Client: Which surface does this nanobody cover on its target, an AbrB/MazE/SpoVT family DNA-binding domain-containing protein from Haloarcula?

Target sequence: MPADSHTMEVRSGQEVTIRPIKPVGEDAVRVDIEADGVWRLDITREGEIADVVTTRDADGTLADRELPEWIDEVTAKFAQF

Starting binder: QVQLVESGGGLVQPGGSLRLSCAASGFTLSKYIMSWVRQAPGEGFEWVSSIWGGFTMYDGDSAKGRFTTSRDDAKNTLYLQMSNLQPEDTGVYYCATGAGLSRNSSGTSWGQGTQVTVSS

The predicted pose of the binder on its target:
Amino acid sequence: MPADSHTMEVRSGQEVTIRPIKPVGEDAVRVDIEADGVWRLDITREGEIADVVTTRDADGTLADRELPEWIDEVTAKFAQF
Amino acid sequence: QVQLVESGGGLVQPGGSLRLSCAASGFTLSKYIMSWVRQAPGEGFEWVSSIWGGFTMYDGDSAKGRFTTSRDDAKNTLYLQMSNLQPEDTGVYYCATGAGLSRNSSGTSWGQGTQVTVSS
């Protein structure tokens, strides 16, 4: 059975969970990237970030957060799926 | 020549089960976002589920817990296992690439659909 999430360790030592939510258009998937907060992103099949939908802090509140420095490790892994 | 062919629909009583199949040819299913969508008479398309890589995604409200989507890569075939079917599940079920919500998109392949009718 296919899984509904994938967990990986990034270079900061954090554990990050990738949780796909739904397809968007022809070639992207809306995903939550869960770590010390949640980045909701639309990521293409090639691993490009097409949109930053929302960002939330650790308590689930909308927050103005930049993409984390390790996001390239996640997108590179995403392209391998 | 890209082709998707749905099958497995039919007439069932409420509470029944069906397994839909979507056989793909001309491309490799596992390299694409694949979706099941459905359409009741006179209504728009409703997203049911998707599969991409090792992940499955489901509409959280309508099919809650009753449907399972899977893929057999050796057969290049997508499945939708439906259980405890209700009259509200009646419609034509399609498989599609991508999100499947734009029927005339040049980047989307669509099957012909398979009819599911849930009635006493």

Consultant: It covers the target's N-terminal tail, two strands and the acidic turn between them, a loop arginine, and aromatic residues near the C-terminus. Every structure and outcome here is computed, and none rests on a binding measurement. Numbering is sequential along each chain, with no antibody scheme. Residues are the binder's unless I assign them to the target, and each mutant is compared with the parent sequence, meaning the best design so far.

Client: Give me a call on p.Tyr58His: keep, cut, or indifferent?

Consultant: Indifferent; predicted binding is about flat. In this background, neither tyrosine nor histidine at this CDR2 position makes a lasting contact with the target. The parent sequence stays as it is.

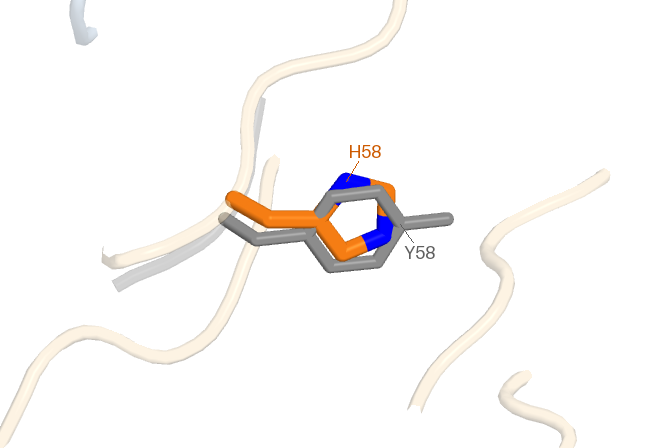
The p.Tyr58His site, with the old side chain gray and the new one orange; target residues, blue in other close-ups, are too distant to be drawn. Throughout, dashed lines are the polar contacts of just the one model drawn; a bond that most other predictions lack is treated as absent in the text.

Client: Does p.Tyr32Lys lose or gain affinity relative to the parent sequence?

Consultant: Neither, by prediction, so Tyr32 stays. This CDR1 ring rests against target Arg45, whereas lysine only grazes it. That packing seems to contribute little.

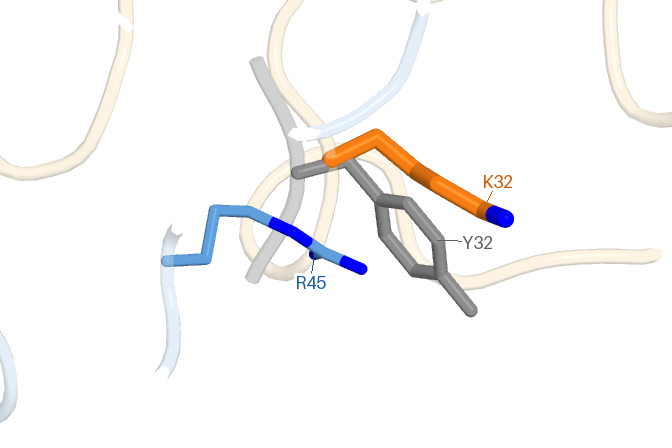
The p.Tyr32Lys mutation beside target Arg45.

Client: Say we engineer p.Ile33Ala/p.Gly53Pro/p.Phe55Met into the binder. Gain, loss, or no real change?

Consultant: A large predicted loss. In the parent sequence, Ile33 of CDR1 sits against target Asp27, Ala28, Val29 and Arg45. In CDR2, Gly53 skims target Phe81, and Phe55 lies against target Asp4, Ser5, His6, Pro20 and Phe81. The mutant cannot be placed reliably. Lost hydrophobic packing or a proline-constrained loop could be responsible, but I cannot separate them.

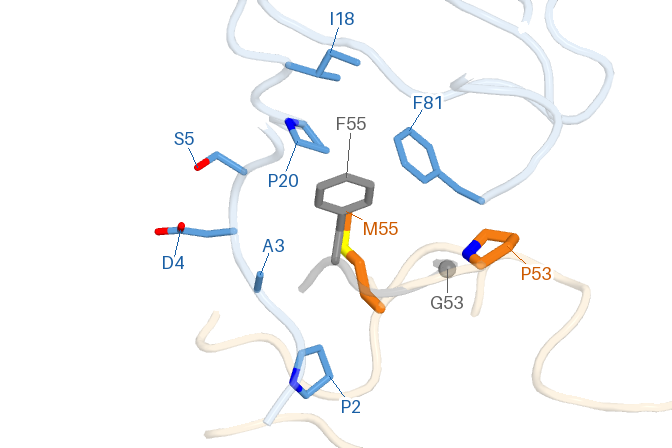
The p.Gly53Pro/p.Phe55Met mutations laid onto the parent sequence's pose, near target residues including Asp4, Pro20 and Phe81.

Client: Keep, cut, or indifferent on p.Ile33Met?

Consultant: Cut; modelled binding worsens. Methionine gives up isoleucine's contacts and leans on target Pro23. In CDR3, Ala99 loses its packing and backbone hydrogen bond with target Gly25, although Leu101 now reaches that glycine. Isoleucine's branched shape probably fits better than a long, flexible chain.

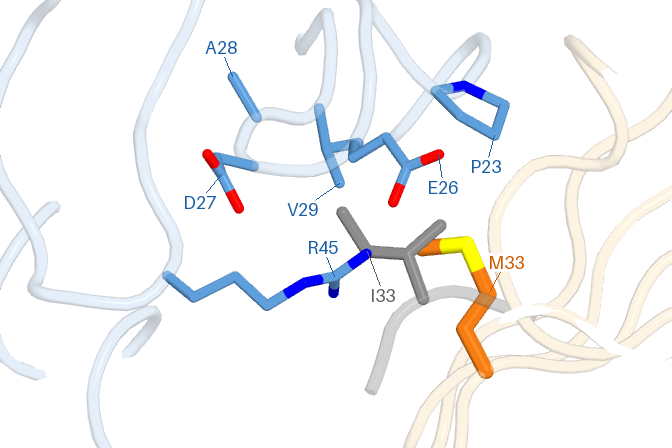
The p.Ile33Met mutation among target Pro23, Asp27, Ala28, Val29 and Arg45.

Client: Does the p.Ser50His mutant lose or gain affinity?

Consultant: It is predicted to lose a great deal. Ser50, at the start of CDR2, fits against target Pro23. With histidine there is no trustworthy pose, which suggests too little room for a ring.

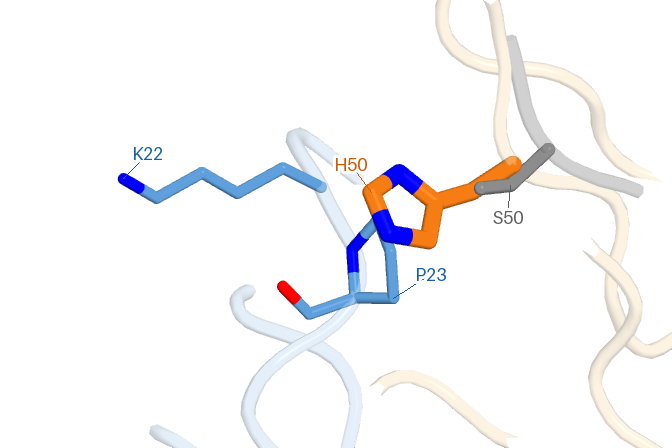
The p.Ser50His mutant laid onto the parent sequence's pose, with target Lys22 and Pro23.

Client: Suppose we introduce p.Thr56Ile/p.Ser105Tyr/p.Thr108Leu. Gain, loss, or no real change?

Consultant: A large computed loss. Thr56 in CDR2 touches target Pro2 and pairs backbones with target Ala3. In CDR3, Ser105 brushes target Glu26 and Thr108 hydrogen-bonds to it. Leucine's side chain cannot make that bond, but with the mutant's placement uncertain and the mutations combined, the cause stays open.

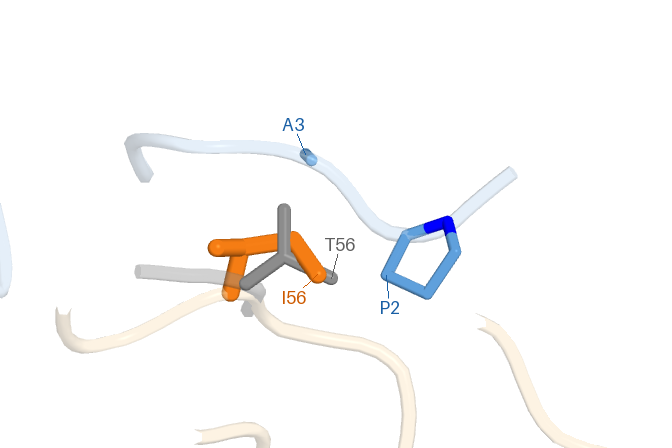
The p.Thr56Ile mutation laid onto the parent sequence's pose, with target Pro2 and Ala3.

Client: What is your call on p.Ser50Asn?

Consultant: Cut; predicted binding worsens sharply. Serine packs against target Pro23, while asparagine, like histidine, yields no dependable complex. Both replacements are polar and larger than serine, so size is the likelier problem.

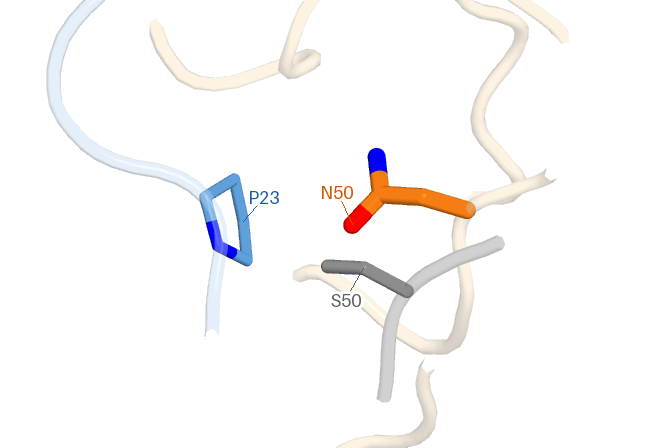
The p.Ser50Asn mutation beside target Pro23.

Client: Does p.Ala99Ser lose or gain affinity?

Consultant: It gains predicted affinity and becomes the parent sequence. Serine keeps alanine's packing against target Pro23 and Gly25, along with the backbone hydrogen bond to that glycine. Its hydroxyl also bonds to the backbone of target Gly25, plausibly securing CDR3 to the turn with little added bulk.

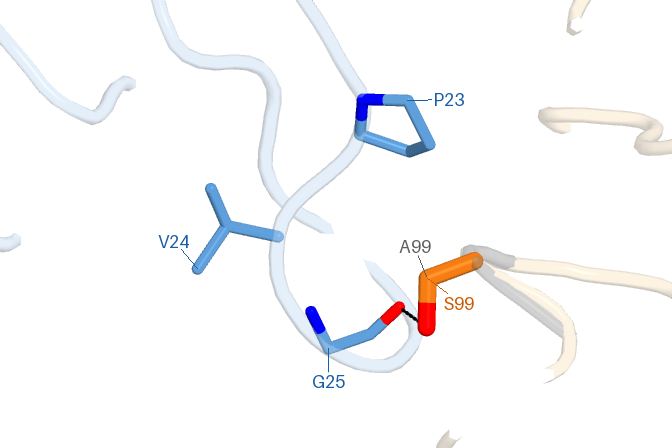
The p.Ala99Ser mutation with target Pro23, Val24 and Gly25.

Client: Say we add p.Lys31Arg/p.Gly54Ile/p.Ser102Asn. Gain, loss, or no real change?

Consultant: A predicted gain, and all three enter the parent sequence. Ile54 retains glycine's backbone bond with target Ala3 and adds packing against target His6 and Phe81. Nearby, Phe55 picks up target Phe78 while Trp52 leaves target Phe81. Arg31 keeps the backbone hydrogen bond to target Arg45, and Asn102, like serine, hardly meets target Glu26. The new hydrophobic surface at position 54 is a plausible explanation, but no mutant isolates it.

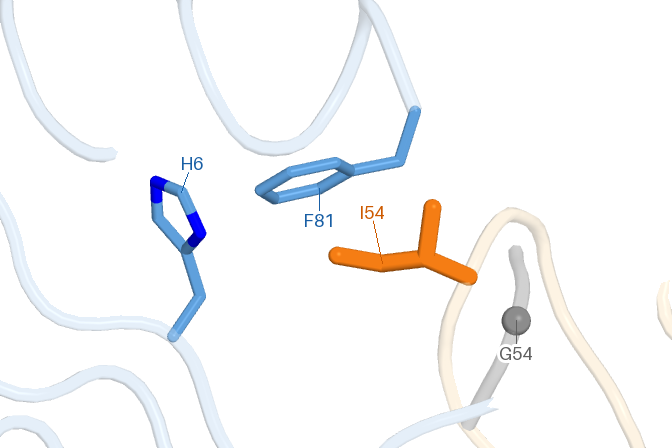
The p.Gly54Ile mutation with target His6 and Phe81.

Client: Give me a call on p.Phe55His.

Consultant: Cut; computed binding worsens. Phe55 now spans target Ser5, His6, Ile18, Pro20, Phe78 and Phe81, of which histidine holds only Pro20 and Phe78. The Ser99 side chain also loses its bond to target Gly25. A smaller, more polar ring seems a poor match for this largely hydrophobic patch.

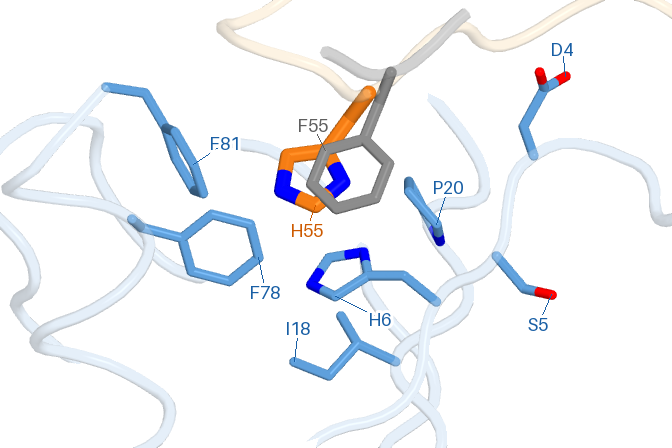
The p.Phe55His mutation among target His6, Ile18, Pro20, Phe78 and Phe81.

Client: Is affinity lost or gained with p.Ile54Thr/p.Gly98Ala/p.Thr108Glu?

Consultant: Lost, and heavily, in the prediction. In the parent sequence, Ile54 lies against target His6 and Phe81, while Gly98 and Thr108 skirt the turn around target Glu26. The mutant has no convincing pose. Threonine may weaken the packing, alanine may crowd the turn, and glutamate may repel target Glu26, but each is an inference.

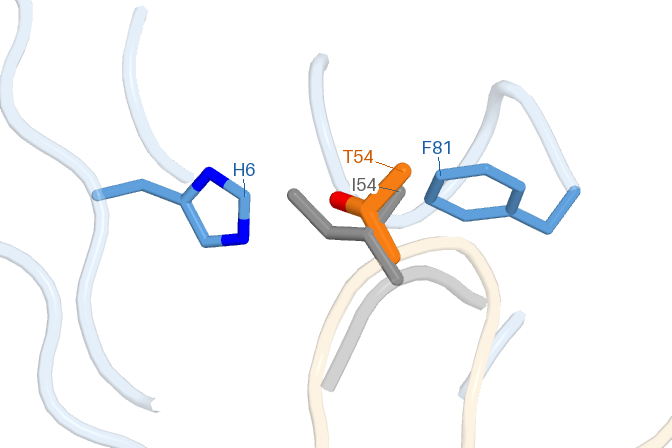
The p.Ile54Thr mutation with target His6 and Phe81.

Client: Say we build p.Tyr32Pro/p.Ser35Trp/p.Ser50Tyr. What happens to binding?

Consultant: A large modelled loss. Trp35 and Tyr50 both press on target Pro23, and the binder shifts. Pro32 lacks tyrosine's contact with target Arg45, Arg31 loses its bond to that arginine, and Ile33 leaves target Asp27 and Ala28. Trp52 finds target Ala28 and Thr44, evidently without compensating. This fits crowding at position 50, though the other mutations may contribute.

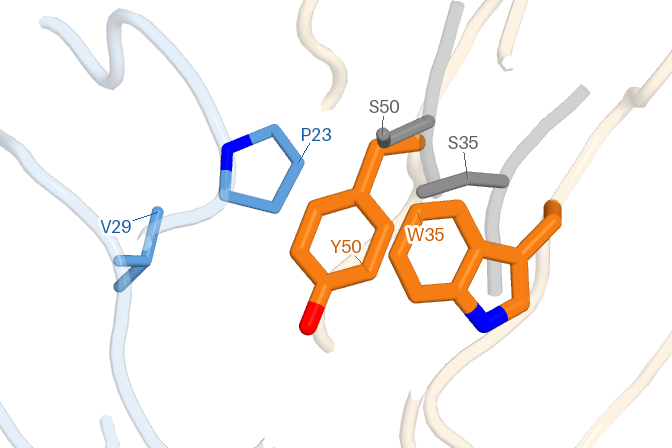
The p.Ser35Trp/p.Ser50Tyr mutations with target Pro23 and Val29.

Client: Keep, cut, or indifferent on p.Phe55Asp?

Consultant: Cut; expected binding is far worse. The ring that covers target Ile18, Pro20, Phe78 and Phe81 is gone, and no reliable pose emerges. Burying a short, charged side chain there is probably costly, consistent with the milder setback from histidine.

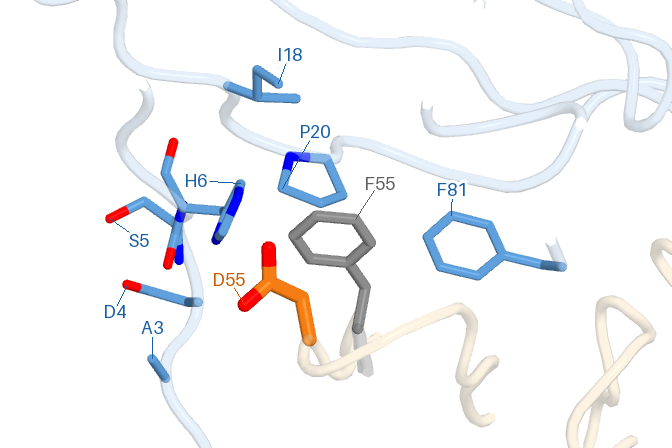
The p.Phe55Asp mutation among target Asp4, His6, Ile18, Pro20 and Phe81.

Client: Does p.Ile33Val/p.Asn102Leu/p.Thr108Ile lose or gain affinity?

Consultant: It loses predicted affinity. Of isoleucine's partners, the shorter Val33 keeps only target Val29. Leu102 gains packing against target Gly25, while Ile108 makes no consistent contact. Arg31 also loses its bond to target Arg45, and Phe55 leaves target Phe78. Underfilling at position 33 is plausible, though not isolated.

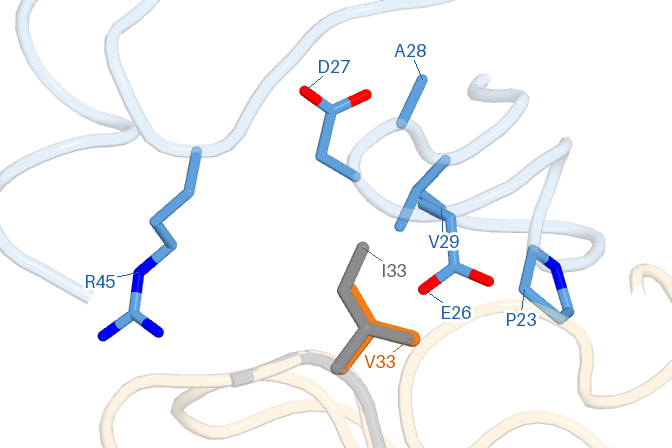
The p.Ile33Val mutation among target Asp27, Ala28, Val29 and Arg45.

Client: Suppose we make p.Tyr32Phe/p.Ile33Gly/p.Gly53Asn. Gain, loss, or no real change?

Consultant: A large predicted loss. The binder moves, with Phe32 merely brushing target Arg45 and Gln80, and Gly33 retaining none of isoleucine's packing. Asn53 bonds to the backbone of target Lys77, and Trp52 and Phe55 find contacts nearby, but Arg31 loses target Arg45 and Ile54 loses target Phe81. New contacts in a displaced pose need not repay the old ones.

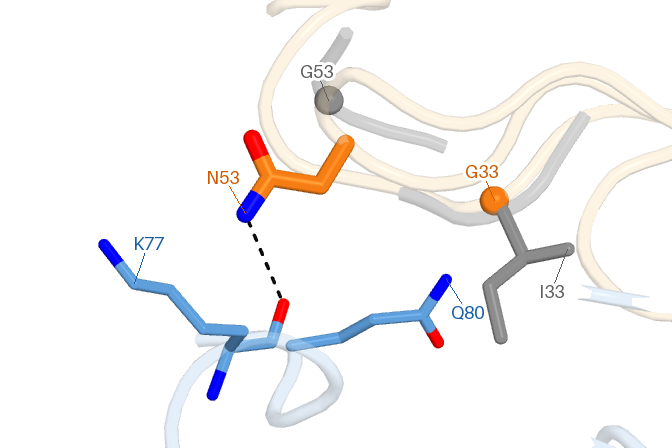
The p.Ile33Gly/p.Gly53Asn mutations with target Lys77 and Gln80, the old binder laid onto the new pose.

Client: What is your call on p.Thr108His?

Consultant: Indifferent; modelled binding is about flat, so Thr108 stays. Both side chains only graze target Glu26 here, which may explain the tolerance. Phe55 loses its contact with target Phe78 at no evident cost.

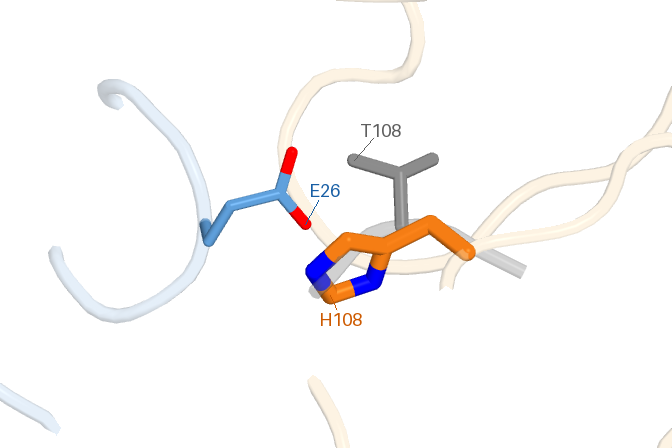
The p.Thr108His mutation beside target Glu26.

Client: On the present parent sequence, does p.Tyr58His lose or gain affinity?

Consultant: It gains predicted affinity and is kept. Where tyrosine has no stable partner, His58 hydrogen-bonds to target Asp4. Ile51 gains packing against target Pro2, Thr56 adds a bond to the backbone of target Ala3, and Phe55 trades target Ser5 for target Lys77. A firmer hold on the tail seems to outweigh Tyr32 leaving target Arg45 and Ile54 leaving target Phe81. The same mutation is neutral in the starting binder, so background matters, though the contacts do not show why.

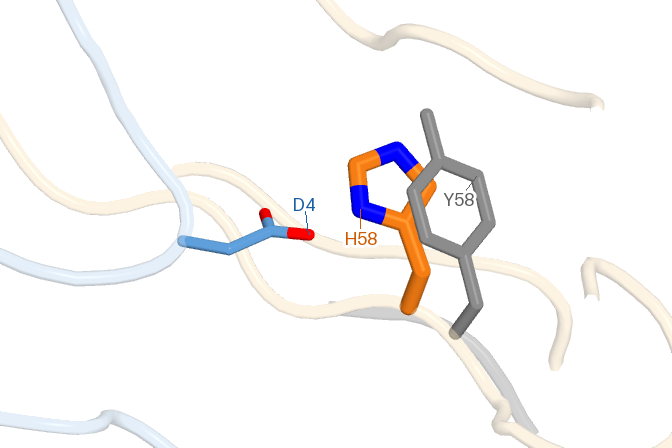
The p.Tyr58His mutation beside target Asp4.

Client: Which design is best overall?

Consultant: The one carrying p.Lys31Arg/p.Gly54Ile/p.Tyr58His/p.Ala99Ser/p.Ser102Asn. It is predicted to bind far better than the start, with a confidently modelled interface.

Final binder: QVQLVESGGGLVQPGGSLRLSCAASGFTLSRYIMSWVRQAPGEGFEWVSSIWGIFTMHDGDSAKGRFTTSRDDAKNTLYLQMSNLQPEDTGVYYCATGSGLNRNSSGTSWGQGTQVTVSS

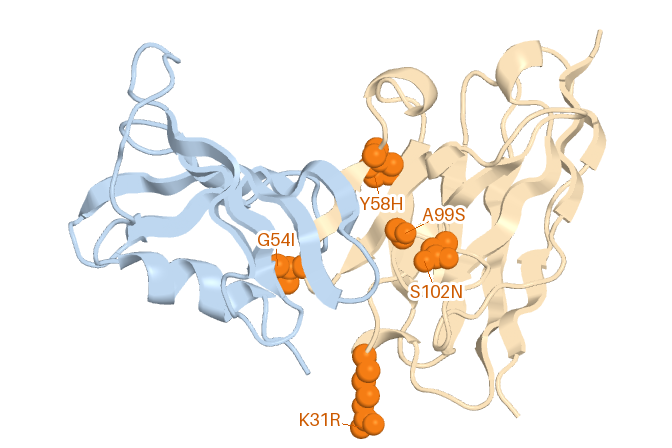
The whole final complex, with the target pale blue, the binder pale orange, and side chains that differ from the start as orange spheres.

Client: What does this target want from a binder?

Consultant: The predictions favor a closely fitted hydrophobic core. That means branched Ile33 against target Asp27 to Val29 and Arg45, and a nonpolar aromatic ring at position 55 against target His6, Ile18 and Pro20. Position 50 does best as a small serine beside target Pro23. Trp47, Trp52 and Met57 complete the packing, although no mutant tests them.

Around that core, they favor hydrogen bonds to the target's tail and turn. Ile54 and Thr56 pair backbones with target Ala3, and His58 reaches target Asp4 in the improved background. Serine suits position 99 beside target Gly25, though only its backbone bond persists in the final model. Arg31, Ile54 and Asn102 are supported only as a group, while positions 32 and 108 tolerate at least lysine and histidine, respectively.

The predictions argue against bulk at position 50, polarity or charge at 55, and reshaping 33. Shortening 33 or placing an acid near target Glu26 also looks risky, though that evidence comes only from combined mutations.